Substitutions in an antibody Fv against a TusA family sulfurtransferase

The starting design was an antibody Fv modelled on a TusA family sulfurtransferase from Thiobacillus sp., possibly just one domain of that protein.

Target: MPFRPAIFLPPILRTKKALTGLAKGDTLAVVSTDPGSLKDMQAFCKQTGNELVASSANQGEFEFLIRKN

Starting design: VH: QVQLVQSGAEVKKPGASVKVSCKASGYTYKFYYMHWVRQAPGQGLEWMGTISLYDGNTNYAQKFQGRVSMTRDTSTSTVYMELSSLRYEDTAVYYCARLGAYGDNSILYYLPNQLGYWGQGTLVTVSS VL: QSVLTQPASVSGSPGQSITISCTGTSSDVGGLNYVSWYQQHPGKAPKLMIYEDSKRPSGVSSRFSGSKSGNTASLTISGLQAEDEADYYCFSSISSGGFVFGGGTKLTVL

This is the structural model for those sequences.
């Protein structure tokens, strides 16, 4: 059985690190299992000036498309 | 498991067009890019462009602007690449490639240059 | 369209380590853009070996490592084996949009 991970850092910090290596205008797709991540991603994108292009929920998975500005 | 199956080999004359299909099966997320990459015989990999499976937006390498068109059909999980005004130097294997999801235990990312899944390739031969 | 610079060929003996370089500009490798690396055996599609400059996908041997400094990314293969004989390509985003492969490196294991 795979180990169920504990969340030690918010998904936002990991998303910020992933975006660091993208060119302006590139997009990052993100999948999280944390239901709080929608509000966090909305706030993150507003705070950092990146665009939350789309979001959805599918069977306990929360999907985000973020464009780096 | 993700699998990308491309249409069969094609032989075309100079000036014609070719349309290559790439059908995805298995687990897929709708927010990722599909890349098209070609490889002429004995040569390296050449990036042709991307299509977003979310909204169909495309980004083409300058070399192919005006000759390439990428489209998608979400109902069949298929993307298409059409290359027109074919020349002898367009003889190549054409690959579709999809982003893989990578990350840690709590979150997965589809970074735009992580080509984790590749089709088998489609040989297009341009000859008279 | 630009091409990232890789040596055309490198060679090594079994058990040795080799490094393949990938040199671009501040607009691609030298920017904040992540580099990925691909292995291609003859007649087969490429396989992702390194992403985010230095990370390995599951199933890729720890003998493969990646790094980046300035405008140059590097792929290092330690403990060379015959199966490592293949072509290797780096791949980067371009800051103005789009993507670019390196010219490719043929690795021969002697």
């Amino acid at each position: 059985m795979p180990f169920r991970p504990a969340i030690f850092l918010p998904p936002i910090l990991r998303t910020k690190k992933a975006l660091t290596g993208l060119a302006k205008g590139d997009t990052l797709a993100v999948v999280s299992t944390d239901p709080g991540s929608l509000k966090d991603m909305q706030a993150f994108c507003k705070q950092t000036g990146n665009e939350l292009v789309a979001s959805s929920a599918n069977q306990g998975e929360f999907e985000f498309l973020i464009r780096k500005n | 498991q993700v699998q990308l199956v491309q249409s069969g080999a094609e032989v075309k004359k100079p000036g014609a067009s070719v349309k290559v299909s790439c059908k995805a099966s298995g687990y897929t997320y709708k927010f990722y890019y599909m890349h098209w990459v070609r490889q002429a015989p004995g040569q390296g990999l050449e990036w042709m462009g991307t299509i977003s499976l979310y909204d169909g937006n495309t980004n083409y390498a300058q070399k192919f602007q005006g000759r390439v068109s990428m489209t998608r059909d979400t109902s069949t999980s298929t993307v298409y690449m059409e290359l027109s005004s074919l020349r002898y130097e367009d003889t190549a294997v054409y690959y579709c490639a999809r982003l893989g999801a990578y990350g840690d235990n709590s979150i997965l990312y589809y970074l735009p240059n992580q080509l984790g899944y590749w089709g088998q390739g489609t040989l297009v031969t341009v000859s008279s | 369209q630009s091409v990232l610079t890789q040596p055309a060929s490198v060679s090594g003996s079994p058990g040795q380590s080799i490094t393949i370089s990938c040199t671009g500009t501040s607009s691609d490798v030298g920017g904040l853009n992540y580099v990925s690396w691909y292995q291609q055996h003859p007649g087969k599609a490429p396989k992702l070996m390194i992403y985010e400059d230095s990370k390995r996908p599951s199933g890729v041997s720890s003998r493969f490592s990646g790094s980046k400094s300035g405008n140059t990314a590097s792929l290092t293969i330690s403990g060379l084996q015959a199966e490592d004989e293949a072509d290797y390509y780096c791949f980067s985003s371009i800051s103005s949009g789009g993507f670019v492969f390196g010219g490719g490196t043929k690795l021969t294991v002697l």

Residues are numbered sequentially along each chain, with no antibody numbering scheme. Every structure and outcome here came from computer prediction, and none from laboratory measurement.

The Fv sat with its long CDR-H3 along a target strand, where the backbones of heavy-chain L108 and Y110 paired with target V31 and A29. Heavy-chain I107, Y109 and L111 lay between that strand and a helix, and heavy-chain D104 formed a salt bridge with the helix's R14. Heavy-chain Y29, F31 and Y54 covered the adjoining sheet around target A54, E63 and L65, while light-chain Y34 met the end of the helix. Each candidate was made from, and compared with, the working design, the best one up to that point.

Candidate 1. Heavy-chain L108T replaced a CDR-H3 leucine whose backbone hydrogen-bonded to target V31. The predicted effect was negative, and leucine stayed. Threonine made the same bond, so the contacts did not explain the loss. The leucine side chain may have helped shape the loop.

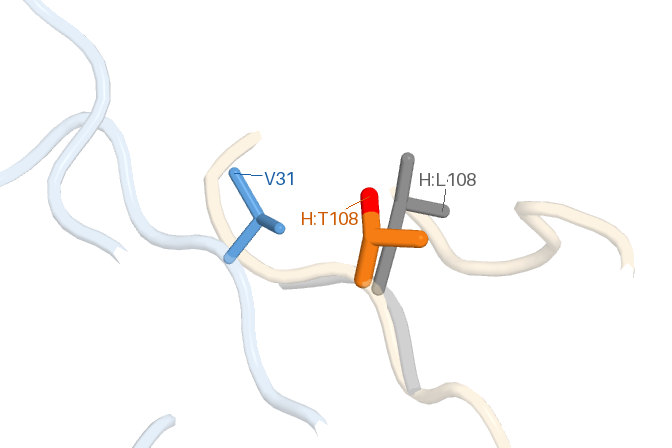
Heavy-chain L108T beside target V31, with the old side chain gray, the new one orange and the target blue. The close-ups each come from a single predicted structure, whose polar contacts are dashed; the text goes by what most predictions agree on, which may be fewer bonds.

Candidate 2. Heavy-chain Y109F removed the hydroxyl from a CDR-H3 ring that lay against target R14, T15, A18, L28 and V30 and hydrogen-bonded to the T15 backbone. This was predicted to improve binding greatly, and it entered the working design. Phenylalanine kept those neighbors without the hydrogen bond. Burying a hydroxyl in this largely nonpolar pocket probably cost more than the bond repaid.

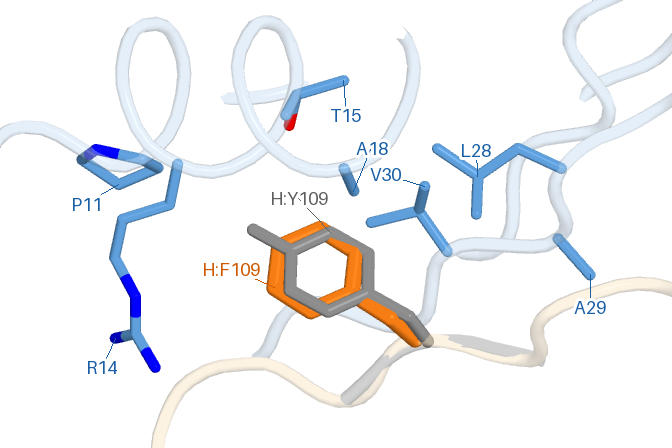
Heavy-chain Y109F among target P11, R14, T15, A18, L28, A29 and V30.

Candidate 3. Heavy-chain L108Y put an aromatic ring on the residue that paired with the backbone of target V31. The predicted effect was strongly negative, so the working design kept leucine. The pairing survived, but light-chain Y34 traded contact with target G21 for K17, and light-chain K55 approached the like-charged target R14. A salt bridge from heavy-chain D55 to target R67 did not compensate. With threonine also disfavored, leucine's shape seemed to help seat the Fv.

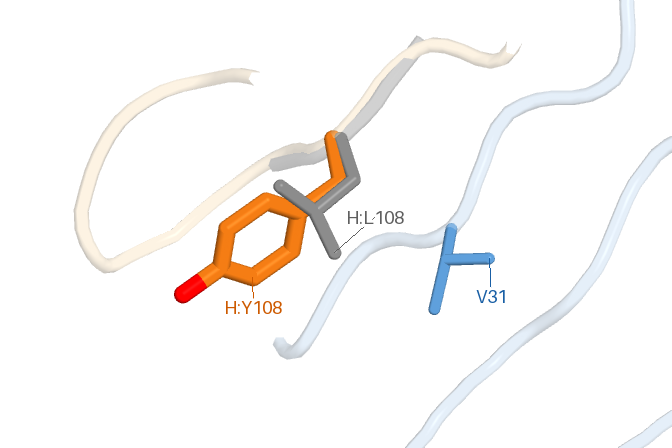
Heavy-chain L108Y beside target V31.

Candidate 4. Light-chain S95G removed a CDR-L3 side chain that only grazed target A23 and K24. Binding was predicted to improve, and the substitution was carried forward. Glycine itself merely brushed those residues and D26, but light-chain S96 gained a backbone hydrogen bond with target K24. Light-chain Y34 also bonded to the target A18 backbone, and heavy-chain P112 reached target T27, while heavy-chain Y54 left target V53. Glycine's flexibility likely let its loop settle closer.

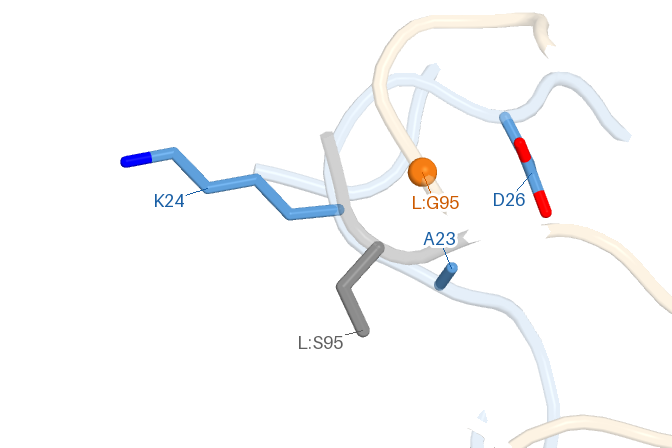
Light-chain S95G near target A23, K24 and D26, with the old binder overlaid on the new pose.

Candidate 5. Heavy-chain Y32V and S106G came together. Y32, in CDR-H1, had no consistent contact, while S106, in CDR-H3, hydrogen-bonded through its backbone to target T33. The predicted effect was positive, and both joined the working design. Valine brushed target A29, glycine kept the T33 bonding, and the light-chain G97 backbone bonded to target D26, although heavy-chain I107 lost touch with target R14 and S32. Smaller side chains may have eased the fit, but neither substitution could be credited alone.

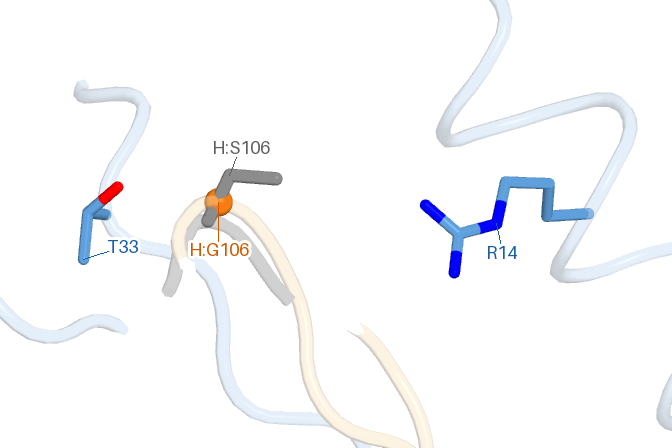
Heavy-chain S106G with target R14 and T33.

Candidate 6. Heavy-chain Y29A was paired with light-chain S96I. The CDR-H1 tyrosine had rested against target V31, E61 and E63 and hydrogen-bonded to E61; the serine had shared a backbone bond with target K24. Predicted binding was essentially unchanged, and neither was kept. Both new residues made only faint contact, and light-chain G97 lost its bond to target D26, while the heavy-chain F31 backbone gained one to target E63. The lost contacts were apparently dispensable or offset.

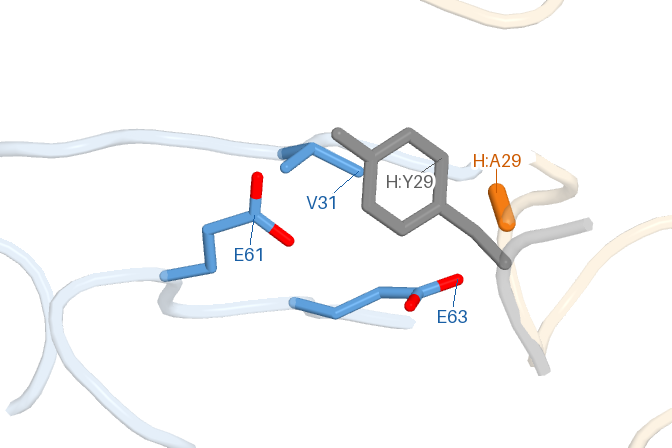
Heavy-chain Y29A near target V31, E61 and E63.

Candidate 7. The substitutions were light-chain Y34L and G97N. Y34, in CDR-L1, had hydrogen-bonded to the backbone of target K17, A18 and G21 and leaned against A18, G21 and L22; G97 had bonded through its backbone to target D26. The pair was predicted to impair binding severely and was dropped. Leucine retained only G21, whereas asparagine added contact with D26 and hydrogen bonds to target T27. Losing tyrosine's hold on the helix end was a plausible cause, though it was not isolated.

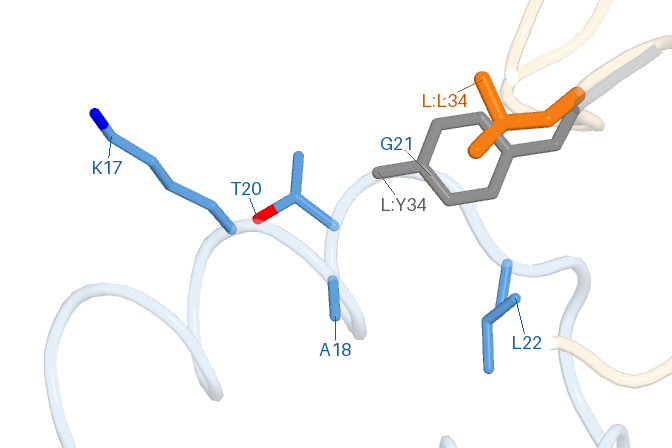
Light-chain Y34L near target K17, A18, T20, G21 and L22.

Candidate 8. Heavy-chain I107G removed a CDR-H3 side chain nestled against target P11 and V30. The predicted effect was sharply negative, and isoleucine remained. Glycine only skimmed target V31, heavy-chain G106 lost its backbone pairing with target T33, and light-chain K55 drew near target R14. Isoleucine probably both filled a hydrophobic space between helix and strand and steadied the loop.

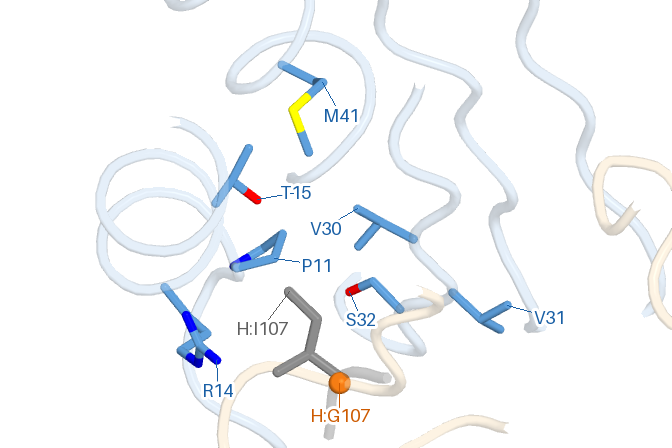
Heavy-chain I107G among target P11, R14, T15, V30, V31, S32 and M41.

Candidate 9. Heavy-chain G106Q added a long polar side chain where the backbone bonded to target T33. The predicted effect was neutral, so glycine stayed. Glutamine preserved that bonding and reached target F8, while heavy-chain N105 bonded to T33 and heavy-chain I107 regained target R14. These additions brought no evident gain, suggesting that the backbone did the useful work here.

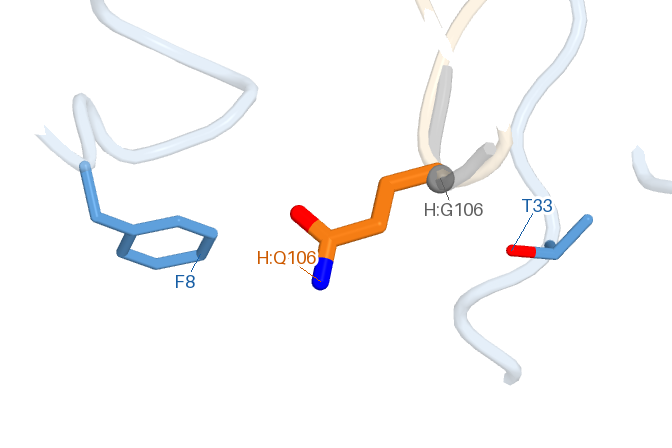
Heavy-chain G106Q with target F8 and T33.

Candidate 10. Heavy-chain F31Q was combined with light-chain S93T. The CDR-H1 phenylalanine had spread over target A54, S55, S56, E63, F64 and L65, and the CDR-L3 serine had hydrogen-bonded to target D26. Together they were predicted to impair binding greatly, and both were discarded. The Fv moved on the target, leaving glutamine without a lasting contact and threonine just brushing target G21. Loss of hydrophobic cover on the sheet, loss of the D26 bond, or both could have been responsible.

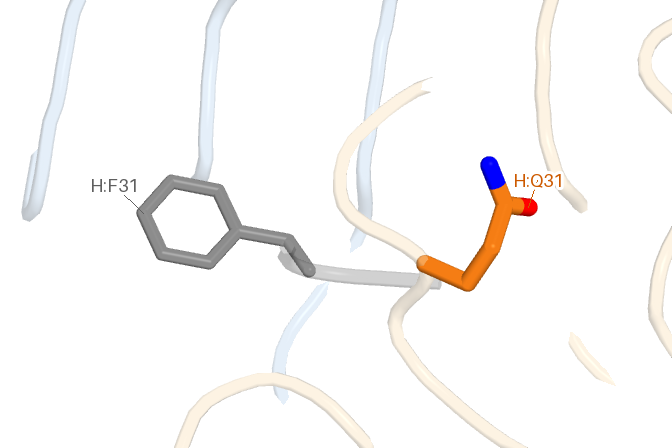
Heavy-chain F31Q, with the old binder overlaid on the new pose and no target residue near enough to draw.

Candidate 11. Heavy-chain N105D and Y110S both fell in CDR-H3. N105 had grazed target T33, and Y110 had met target A29 through both close contact and backbone pairing. The predicted effect was strongly negative, leaving the working design as it was. Aspartate touched target F8, serine kept only the backbone bond, and light-chain G97 lost its bond to target D26. Either removing the ring or placing a charge beside nonpolar F8 might have explained the result.

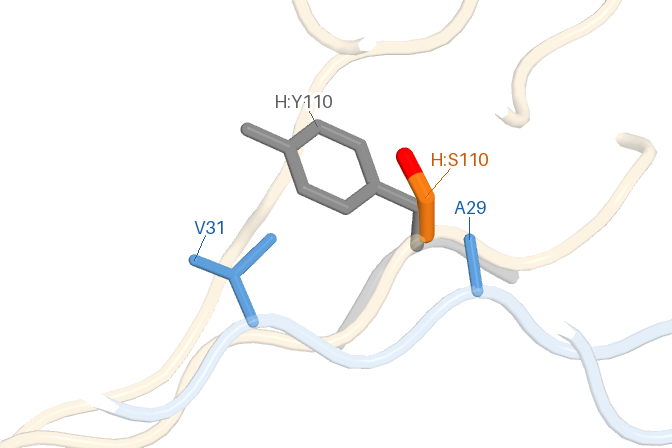
Heavy-chain Y110S near target A29 and V31.

Candidate 12. Heavy-chain Y29I and V32T altered CDR-H1, where the tyrosine had contacted target V31, E61 and E63 and the valine had brushed target A29. Predicted binding hardly moved, and the pair was not adopted. Isoleucine kept only V31, threonine made no consistent contact, and heavy-chain K30 reached target E63. Once again, tyrosine's hydrogen bond to E61 looked expendable.

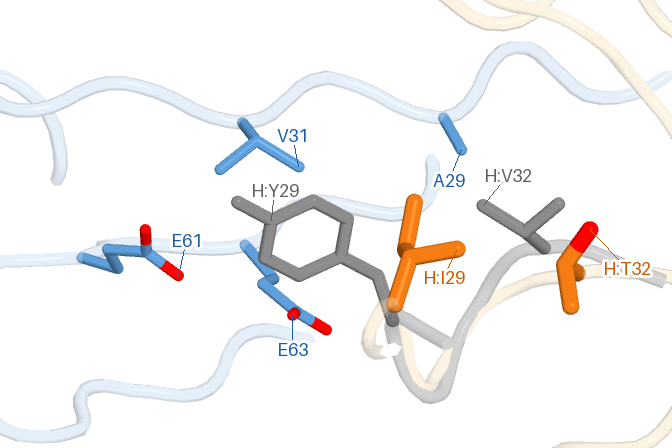
Heavy-chain Y29I and V32T near target A29, V31, E61 and E63.

Candidate 13. Heavy-chain Y110F removed the hydroxyl from the residue lying against and pairing with target A29. This made no appreciable predicted difference, and tyrosine was retained. Phenylalanine preserved both interactions, though heavy-chain K30 lost a hydrogen bond to target S56. Unlike at heavy-chain position 109, the hydroxyl seemed neither a burden nor a help.

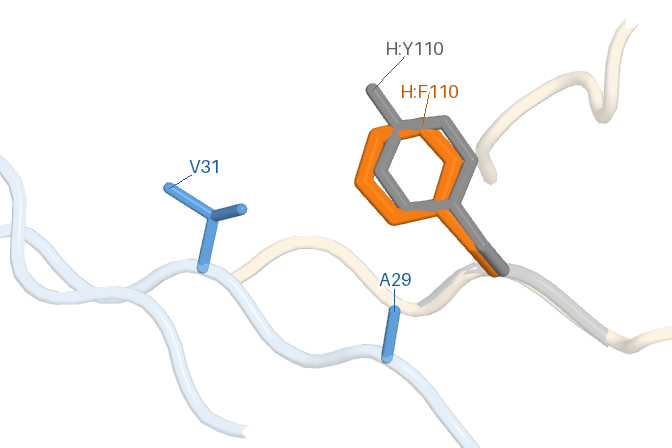
Heavy-chain Y110F near target A29 and V31.

Candidate 14. Heavy-chain G103E placed an acid at a CDR-H3 position that had lightly touched target R14. It was predicted to impair binding and was set aside. Glutamate formed no salt bridge, nor any persistent contact. Heavy-chain G106 lost its backbone pairing with target T33, and heavy-chain I107 left target V30. Glycine may have allowed a loop shape that glutamate could not.

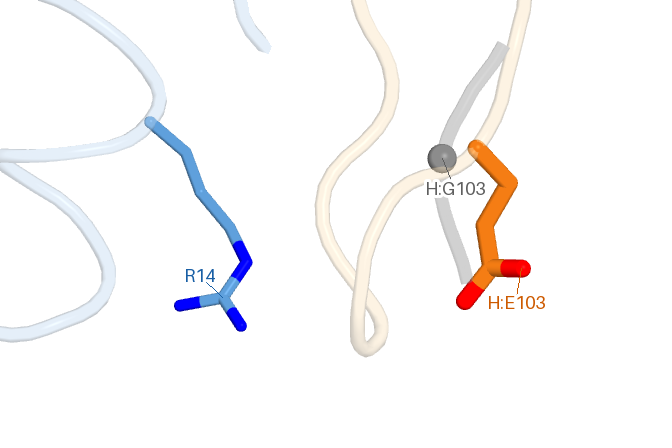
Heavy-chain G103E near target R14.

Candidate 15. Heavy-chain G106N offered a shorter amide at the position whose backbone bonded to target T33. The predicted effect was negligible, and the working design kept glycine. Asparagine made the same bonds, which, like glutamine, pointed to a position tolerant of different side chains.

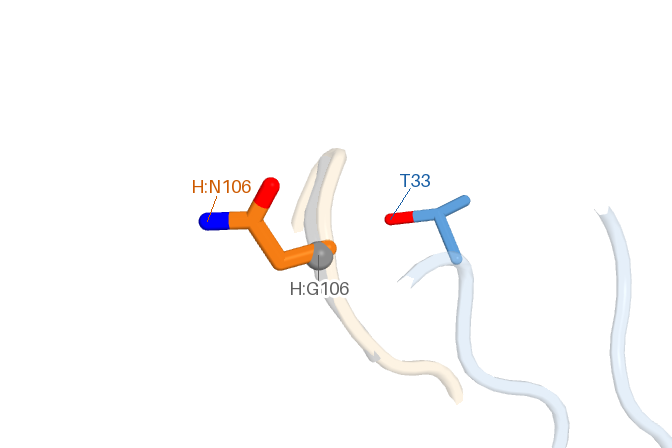
Heavy-chain G106N beside target T33.

Candidate 16. Light-chain L32Y enlarged a CDR-L1 residue that had no regular contact with the target. The predicted effect was negative, so it went no further. Tyrosine gained a backbone bond with target L22, and light-chain N33 bonded to the target A23 backbone. However, light-chain Y34 lost its bond to target A18 and its contact with L22, and light-chain G97 lost target D26. The rearrangement seemed to trade away more useful contacts than it created.

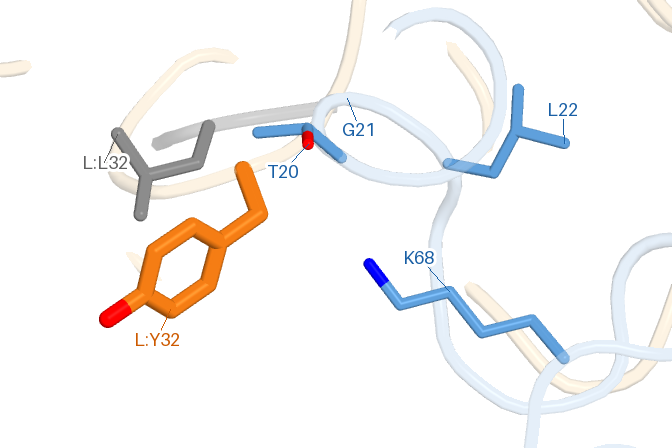
Light-chain L32Y near target T20, G21, L22 and K68.

Candidate 17. Heavy-chain Y29R brought a positive charge to the position touching target V31, E61 and E63. Predicted binding stayed about level, and tyrosine remained. Arginine kept the V31 contact and formed salt bridges with both glutamates. Such surface bridges may barely repay the cost of shedding water, and this position had also tolerated alanine and isoleucine in paired substitutions.

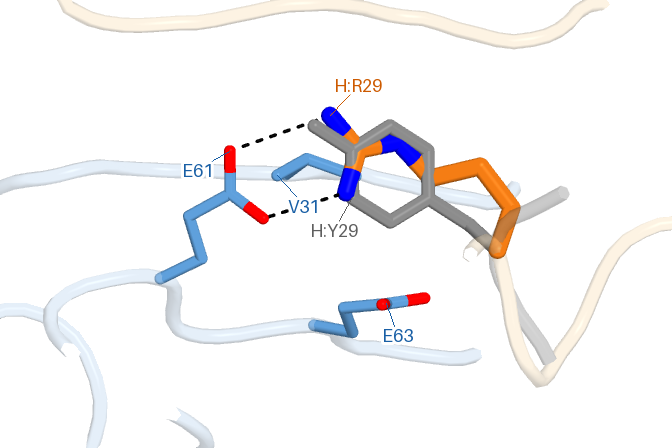
Heavy-chain Y29R with target V31, E61 and E63.

Candidate 18. Heavy-chain F31I replaced the ring spanning target A54 to S56 and E63 to L65. The predicted effect was again neutral, and phenylalanine was kept. Isoleucine rested against target A29 and E63, and heavy-chain K30 lost its bond to target S56. A smaller hydrophobic residue apparently sufficed, whereas glutamine, tested only alongside light-chain S93T, had left the surface.

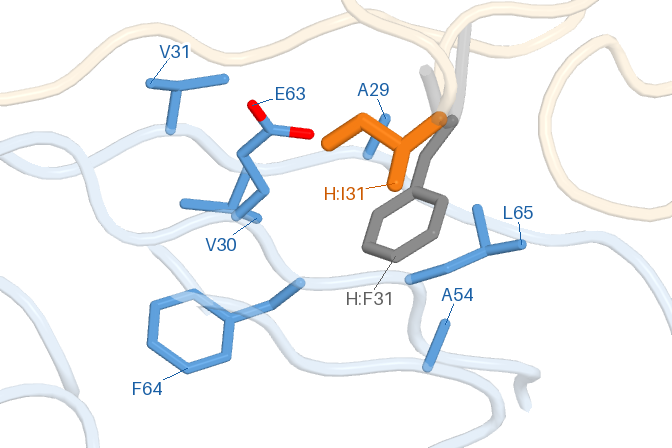
Heavy-chain F31I among target A29, V30, V31, A54, E63, F64 and L65.

The best design overall was candidate 5, carrying heavy-chain Y32V, S106G and Y109F and light-chain S95G. Its interface was modelled with confidence, and it was predicted to bind far better than the starting design.

Final design: VH: QVQLVQSGAEVKKPGASVKVSCKASGYTYKFVYMHWVRQAPGQGLEWMGTISLYDGNTNYAQKFQGRVSMTRDTSTSTVYMELSSLRYEDTAVYYCARLGAYGDNGILFYLPNQLGYWGQGTLVTVSS VL: QSVLTQPASVSGSPGQSITISCTGTSSDVGGLNYVSWYQQHPGKAPKLMIYEDSKRPSGVSSRFSGSKSGNTASLTISGLQAEDEADYYCFSSIGSGGFVFGGGTKLTVL

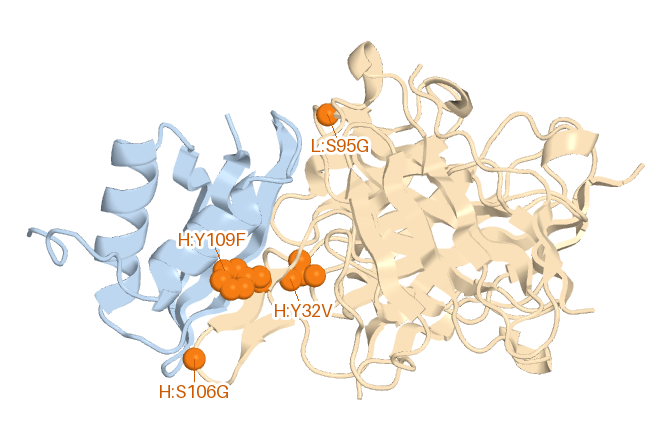
The whole final complex, with the target pale blue, the binder pale orange and side chains that differ from the start as orange spheres.

For this target, the predictions favored a CDR-H3 that paired its backbone with target A29, V31 and T33 and filled the space between helix and strand with hydrophobic side chains. In the heavy chain, that meant phenylalanine rather than tyrosine at 109, isoleucine at 107, leucine at 108 and glycine at 103. Either aromatic residue served at 110, and either hydrophobic residue at 31, while 29 and 106 were permissive. The salt bridge from heavy-chain D104 to target R14 remained, though no substitution tested it.

In the light chain, the predictions favored glycine at 95, with CDR-L3 hydrogen-bonding to target K24 and D26. They also supported keeping Y34 at the helix end and S93 beside target D26, although both were changed only in pairs. They argued against emptying heavy-chain position 107, putting glutamate at heavy-chain 103, or placing tyrosine at heavy-chain 108 or light-chain 32. Extra hydrogen bonds and salt bridges did not by themselves improve predicted binding, and appeared to matter less than preserving the hydrophobic fit and the backbone pairing around it.